A binder for this site on an Actinomycetes acyltransferase had to cover a tryptophan and several isoleucines while accommodating the charged side chains and exposed backbone around them. Burying nonpolar surface is generally favorable, but burying a polar group without a partner is costly.

Target sequence: MKIKSKRSLRMHEFSVIDDDCYIDARSTKGVHLMEASRLGKRGILTTTSKLSLVGVGFRLGARSGVGDYFHIGCSGGVDIGSDVIIGPYLTIHSQEHLYADRDIPIRQQGTRQQEVTIANDCWLGARVTLLAGTSLGPRTIVAAGAVVSGTHAGNEILGGIPAKKIRSI

Starting design, a helical minibinder of 76 residues: SAEQAEAERRFWQFVRRLVAVDREASRLYEQGDREAAQRVVQEAMQALERAFGGSDDKDLYNVLRSEILAQMEEFS

The two are predicted to dock like this:
């Protein structure tokens, strides 16, 4: 396990980071694992998006779990509420490349950071991707394999690429 | 309604079962027992059919089924 900027990592009672994770906690808000929360094995959590830019940070709420092999980019901030269940191979992007200027290459147009939020009591299946700015309201279910963007009110099931509401719950 | 609350309880109990299935299958797979890992996930599919195969709520059934299919792919 490799942890960078350990002073910015706060682990509360019974929280766990499983084997072989890479955690870069260098961030303005820090990386916070609340009571009894868990990160699975062999995940990557990065908080800094570029060499000189310090990212926002990460919070995993009480009793929430993230499965193995996650890749969480927290440069724009990632806030996960309590009692959230997340399967393996989670990908979260909290930044994206800009592309509106047709006159220059995308790699030269910069990036935009946007926070990703997951409210309490959500379940994300295996291999879910959350794009920058995604907001999941409480009791949102995301079916396995979905790619999610935008704001979702909660009490619903999302699925597909791009993810759409399948039904209310 | 009491019926809706019970159906929701059964659904979430099964979700937690699938989390446990993934953890057990992952442990067996990493120990080199690929066939045992596959068997654990196949048993979860059979359990899904017994518990929800006759359900009128096809969306909940399909969400659970899709998760198990992803697990089958993971440990194939």
């Amino acid at each position: 396990m490799k942890i960078k900027s350990k002073r910015s990592l706060r682990m509360h009672e019974f929280s766990v980071i499983d084997d072989d994770c890479y955690i870069d906690a260098r961030s303005t808000k820090g990386v916070h694992l609340m009571e009894a929360s868990r990160l699975g094995k062999r995940g990557i959590l990065t908080t800094t998006s570029k060499l000189s830019l310090v990212g926002v940070g990460f919070r995993l709420g009480a009793r929430s779990g993230v499965g193995d092999y996650f890749h969480i980019g927290c440069s724009g901030g990632v806030d996960i509420g309590s009692d959230v269940i997340i399967g393996p191979y989670l990908t979260i992007h909290s930044q994206e490349h800009l592309y509106a200027d047709r006159d220059i290459p995308i790699r030269q147009q910069g990036t935009r950071q946007q926070e990703v939020t997951i409210a309490n009591d959500c379940w994300l299946g295996a291999r879910v991707t959350l794009l920058a700015g995604t907001s999941l309201g409480p009791r949102t279910i995301v079916a396995a394999g979905a790619v999610v963007s935008g704001t979702h009110a909660g009490n619903e099931i999302l699925g597909g690429i791009p993810a759409k509401k399948i039904r209310s719950i | 309604s009491a019926e809706q609350a019970e159906a929701e309880r059964r659904f979430w109990q099964f979700v937690r079962r699938l989390v446990a299935v993934d953890r057990e299958a992952s442990r067996l797979y990493e120990q080199g027992d690929r066939e045992a890992a596959q068997r654990v996930v196949q048993e979860a599919m059979q359990a899904l059919e017994r518990a929800f195969g006759g359900s009128d709520d096809k969306d909940l059934y399909n969400v659970l089924r899709s998760e198990i299919l992803a697990q089958m792919e993971e440990f194939s």

All structures here were computed, and the outcomes reflect predictions rather than measured affinities. Every mutation was in the binder, and each mutant was compared with the parent sequence, the best design up to that point.

The first mutant was V15L+E67K. Binder V15 and E67 both rested against the target's W123, and E67 also touched G125 and hydrogen-bonded to the backbone of A126. Predicted affinity fell. The mutant could not be placed reliably on the target. Lysine cannot accept a hydrogen bond as glutamate does, which may have mattered, though the larger leucine could also have crowded W123.

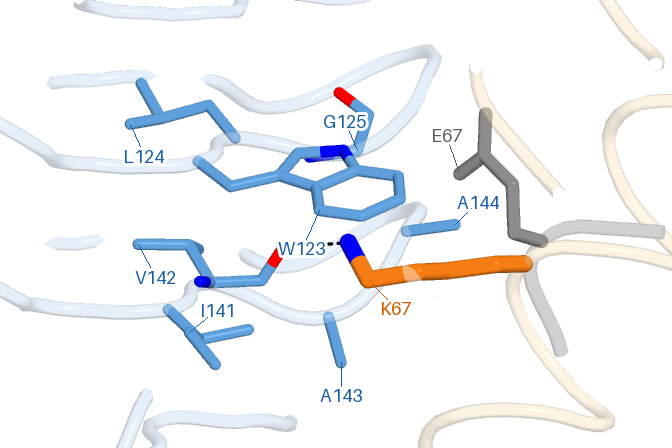
E67K near target W123, G125 and A144, with the old side chain gray, the new one orange and target residues blue. Dashes in these pictures mark polar contacts in a single prediction; the text follows the consensus of the predictions, so the two can differ.

S66Q+E74R changed two residues on helix 3, where S66 grazed target A144 and E74 lay against Y89. The pair was predicted to boost binding and became the parent sequence. Q66 reached A144, packing against it and hydrogen-bonding to its backbone, while R74 formed a salt bridge with target D68 and leaned on P88. Longer reach at 66 and a charge complementary to D68 were both plausible contributors.

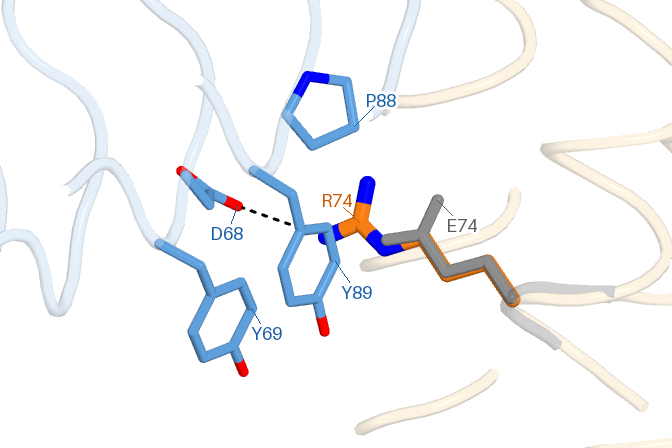
E74R with target D68, Y69, P88 and Y89.

In F11V+R23E+L60R, the outgoing F11 had contacted target W123 and I141, L60 had contacted I157, and R23 had sat close to the similarly charged R38. This mutant ranked far lower, and its binding geometry was uncertain. Any benefit from an acid near R38 was probably outweighed by shrinking one hydrophobic side chain and putting a charge in place of another.

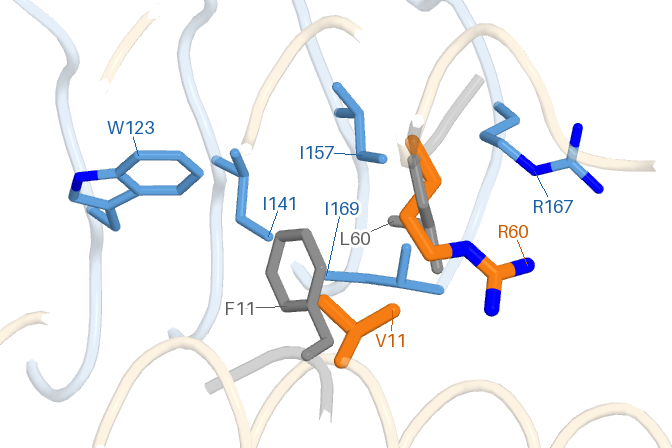
L60R and F11V with target W123, I141, I157 and R167.

E8N+D57G+L64I altered the binder's salt bridges, E8 to target R139 and D57 to R167, along with L64, which lay on W123. Predicted affinity fell sharply, and no dependable complex emerged. Neutralizing both acids was a likely cause, although isoleucine's branching near the backbone might also have fitted poorly.

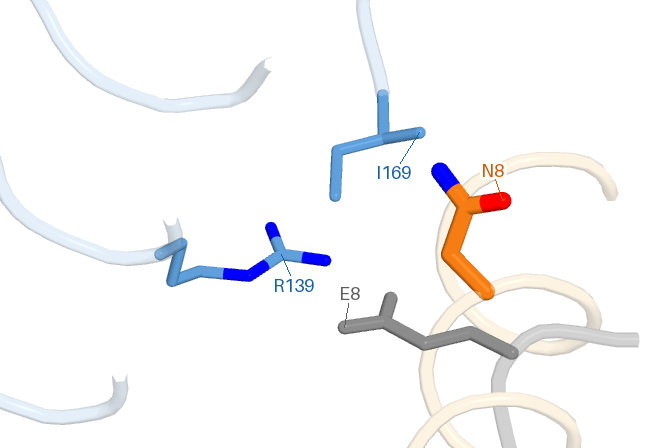
E8N beside target R139 and I169.

E8K+L60V+L64Q reversed the charge facing target R139 and replaced the leucines touching I157 and W123. It was predicted to diminish binding greatly. With no trustworthy placement to inspect, I could only suspect repulsion from R139, thinner hydrophobic packing, or both.

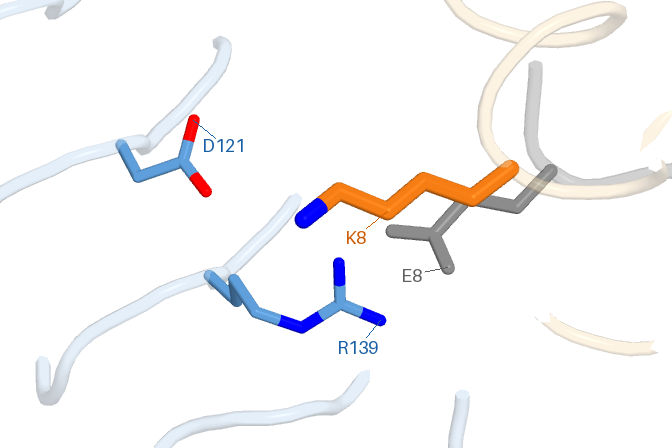
E8K near target D121 and R139, with the mutant laid onto the earlier design's pose.

V15A+R23Q trimmed the valine against target W123 and removed the positive charge near R38. The mutant ranked lower and found no convincing orientation. Glutamine should have eased the repulsion, so lost packing against the tryptophan seemed the likelier explanation.

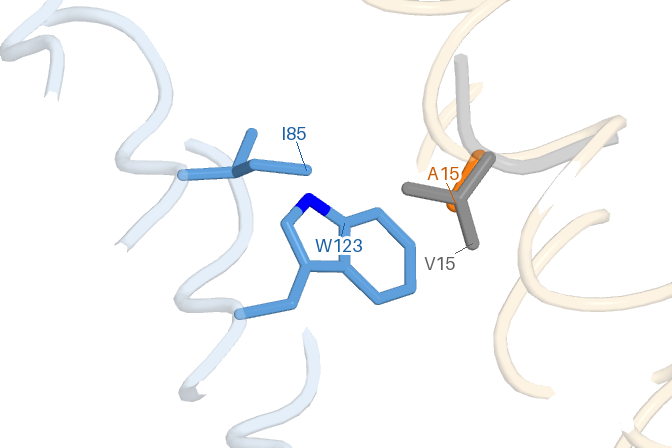
V15A with target I85 and W123.

In D22M+Q66A, the aspartate had only brushed target P88, whereas the glutamine had held the backbone of A144. A steep fall in predicted affinity followed, and the complex was poorly defined. Alanine has no side-chain group to make that hydrogen bond, though methionine at 22 may have shared the blame.

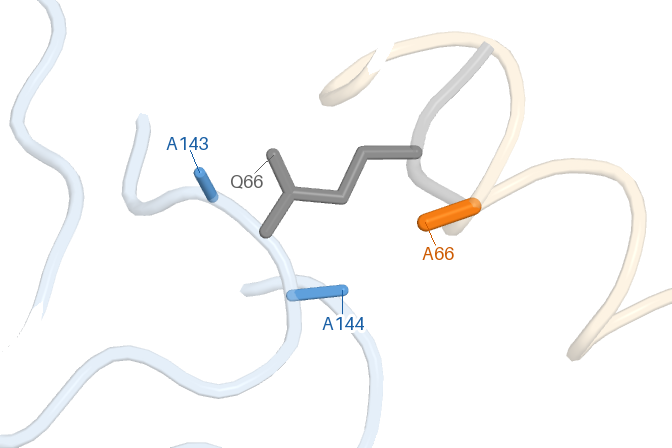
Q66A beside target A143 and A144.

V15A+D22R+Q66S combined changes at the residues touching target W123, P88 and A144, respectively. It ranked much lower, again without a credible binding mode. Serine had been tolerated at 66 in the starting design, so the smaller residue at 15 or the arginine at 22 probably added to the loss.

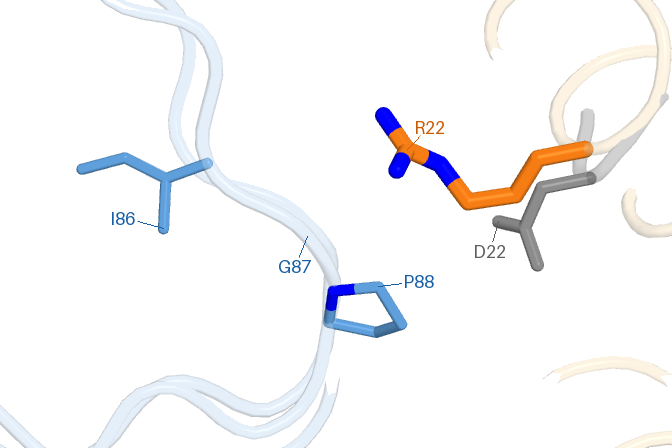
D22R near target I86, G87 and P88.

F11M+E30D replaced the phenylalanine against target W123 and I141 and shortened the glutamate that bridged to K41 and R42. Predicted affinity rose, and both mutations passed into the parent sequence. M11 kept only the I141 contact and D30 only the bridge to K41, while binder V63 exchanged I157 for A143. These contacts did not explain the gain, though flexible methionine may have let the helices settle differently.

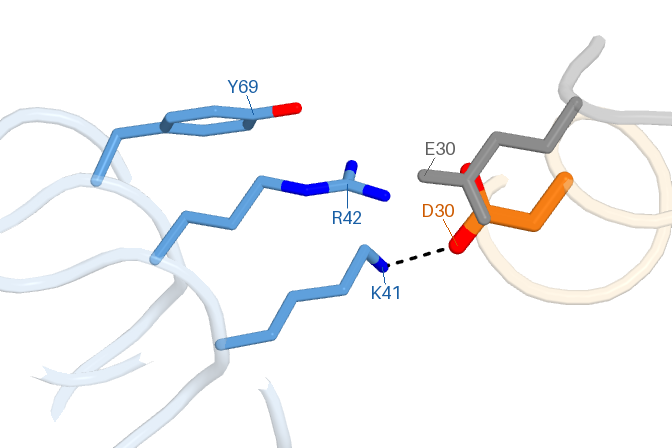
E30D with target K41, R42 and Y69.

R23W+A36G changed the arginine near target R38 and a helix 2 alanine with no lasting contact to the target. The combination was predicted to diminish binding severely. Neither new residue engaged the target consistently. Glycine tends to destabilize helices and might have loosened the binder's fold, but its effect could not be separated from the tryptophan's.

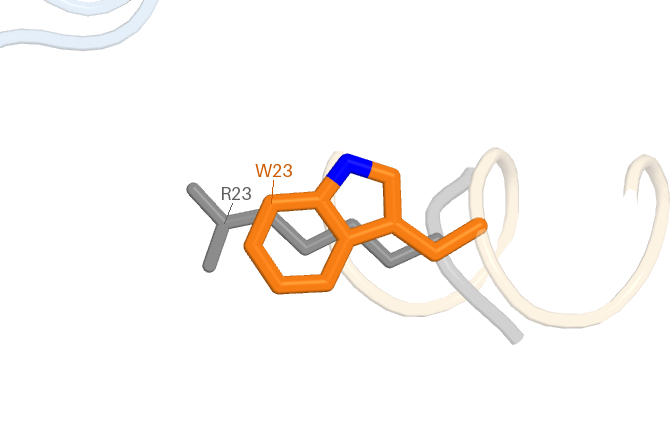
R23W, with no target residue close enough to be drawn.

In V63L+R74M, the valine had rested on target W123 and A143, and the arginine had paired with D68 and touched P88, despite lying near the positive K41. The mutant ranked far below the parent sequence. Yet L63 extended its contacts to I141 and I157, M74 lay against P88 and Y89, and binder D22 settled onto P88. The added packing apparently did not repay the lost D68 salt bridge, or else leucine was too bulky at 63.

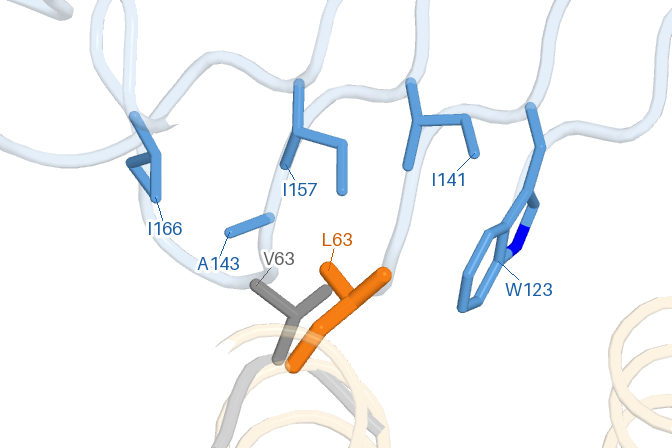
V63L among target W123, I141, A143 and I157.

E8T+D22E changed E8, which by then touched target I169 as well as bridging to R139, and lengthened the aspartate skimming P88. Predicted affinity dropped. T8 made only glancing contact with R139 and I169, and E22 brought its charge close to target D68. A lost attraction and a new repulsion could each have contributed.

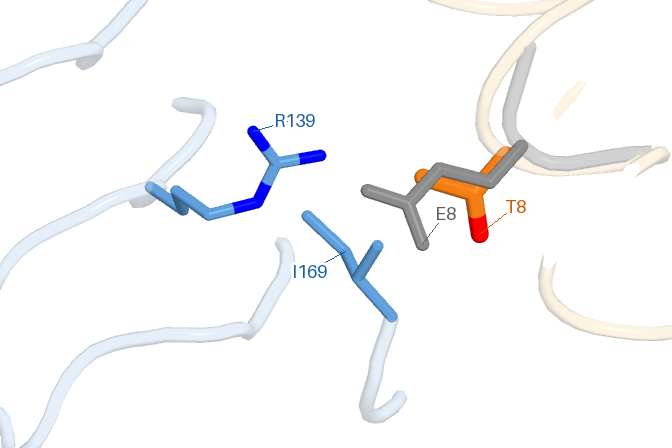
E8T with target R139 and I169.

E8S+A70G shortened the same glutamate and removed a methyl group that lightly touched target A126 and A144. The predicted loss of binding was large. S8 hydrogen-bonded to R139 without the charge pairing or the I169 contact, G70 made no persistent contact, and binder Q66 lost its hydrogen bond to A144. Glycine may have loosened helix 3 where it met the target's backbone.

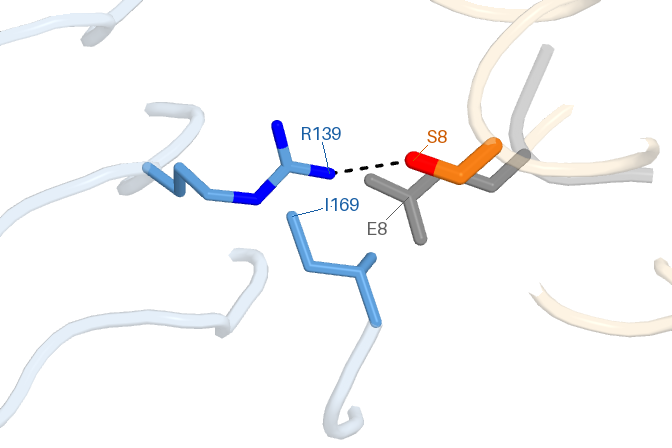
E8S with target R139 and I169.

M11L+D57H involved the methionine against target I141 and the loop aspartate paired with R167. This mutant ranked far lower and could not be positioned with confidence. Histidine would not supply the negative charge that R167 had paired with, and branched leucine may have suited position 11 less well.

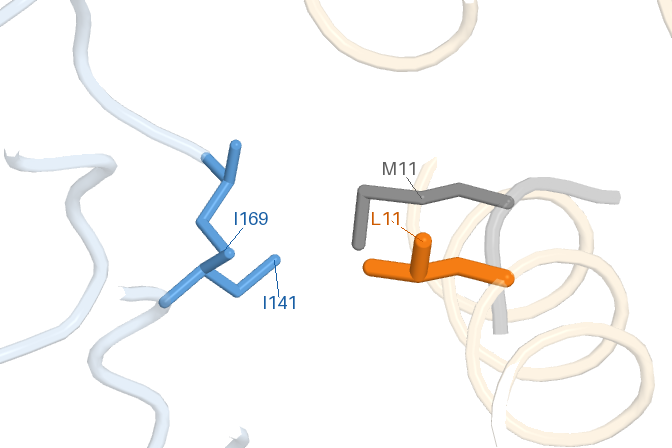
M11L near target I141 and I169.

E8K+E67Y replaced two binder glutamates, one paired with target R139 and the other fitted against W123, G125 and the A126 backbone. Predicted affinity plunged, leaving the arrangement of the complex unresolved. Lysine would face a like charge, and a tyrosine ring might not fit where the slimmer glutamate had reached the backbone.

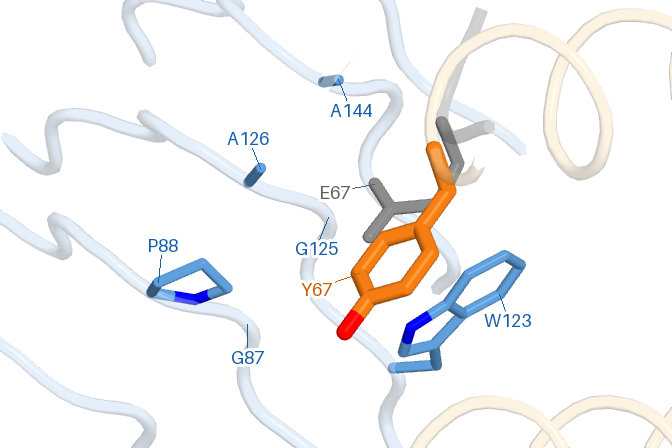
E67Y near target W123, G125, A126 and A144.

E8D+D22A shortened the acid contacting target R139 and I169 and removed the one at the edge of P88. Binding was predicted to diminish. D8 preserved the salt bridge but no longer reached I169, and A22 had no stable contact. Glutamate's length may therefore have mattered alongside its charge, unless the loss came from position 22.

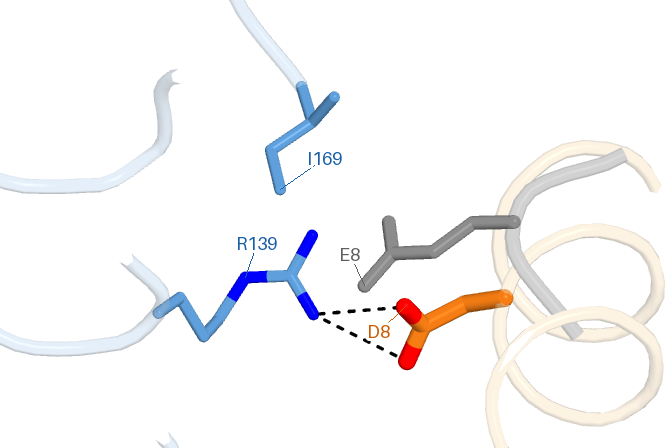
E8D with target R139 and I169.

In W12R+S26D+D30W, the tryptophan had covered target W123 and I141, the serine had hydrogen-bonded to K41 and D68, and the aspartate had bridged to K41. The mutant ranked lower. R12 paired with target D121 but approached R139, and D26 paired with K41 but approached D68. W30 hydrogen-bonded to Y69, while binder Q66 lost its bond to A144. Each new salt bridge came with a like-charged neighbor, which probably made it poor compensation for the lost aromatic packing.

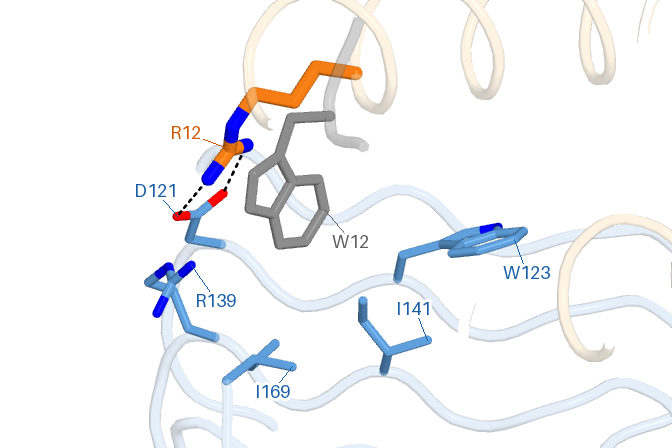
W12R with target D121, W123, R139 and I141.

V19D+R23W+V40L changed a valine that grazed target I85, the arginine near R38, and a helix 2 valine with no regular target contact. Predicted affinity rose greatly, and all three mutations were kept. W23 now lay across the target's R38, G40, V66 and G67, D19 pressed against I85, and binder W12 gained contact with R139, while L40 still did not engage the target. Exchanging repulsion for a broad aromatic contact was an attractive explanation. However, R23W had ranked far lower alongside A36G, so any benefit seemed to depend on the accompanying residues.

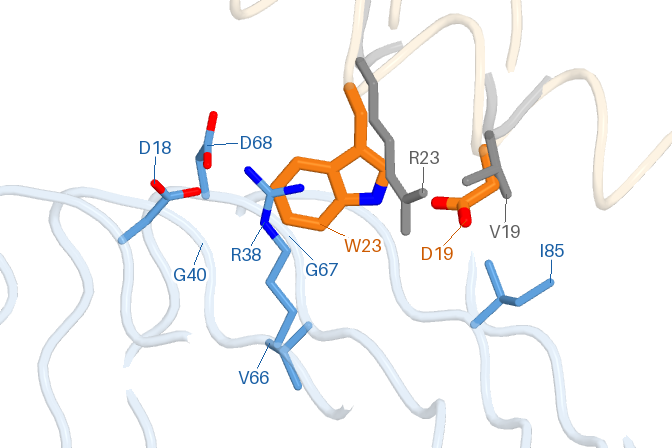
R23W and V19D with target R38, G40, V66, G67 and I85.

That mutant was the best overall. It carried F11M+V19D+R23W+E30D+V40L+S66Q+E74R, ranked far higher than the starting design, and had a confidently predicted interface.

Final design: SAEQAEAERRMWQFVRRLDAVDWEASRLYDQGDREAAQRLVQEAMQALERAFGGSDDKDLYNVLRQEILAQMERFS

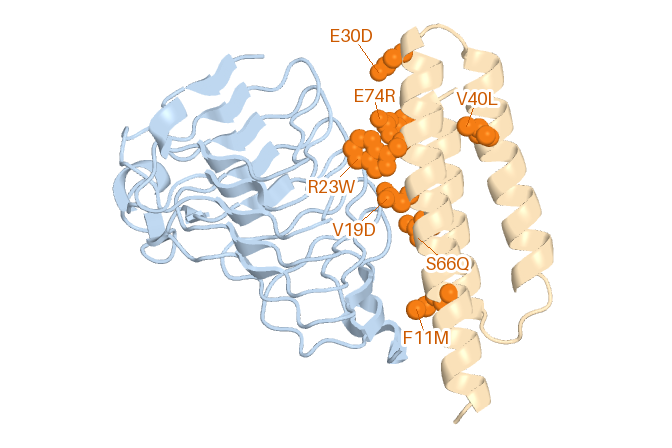
The final complex, with the target pale blue, the binder pale orange and side chains that differ from the start as orange spheres.

Since mutations always came in groups, the preferences at individual positions remained inferences. The predictions favored hydrophobic cover for the target's W123 and I141, supplied by binder M11, W12, V15, V63 and L64, together with a tryptophan at 23 that could lie across target R38 and its neighbors. They favored long polar side chains, binder Q66 and E67, to reach the target backbone at A144 and A126. Around the rim they favored complementary charges: binder E8 for R139, D57 for R167, D30 for K41 and R74 for D68, with the small, neutral S26 between K41 and D68. The changes to avoid, by these predictions, were shortening or reversing the acid at 8, giving up the charge at 57 or 74, introducing polar residues into the hydrophobic patch, placing more acids beside target D68, and putting glycine in a helix.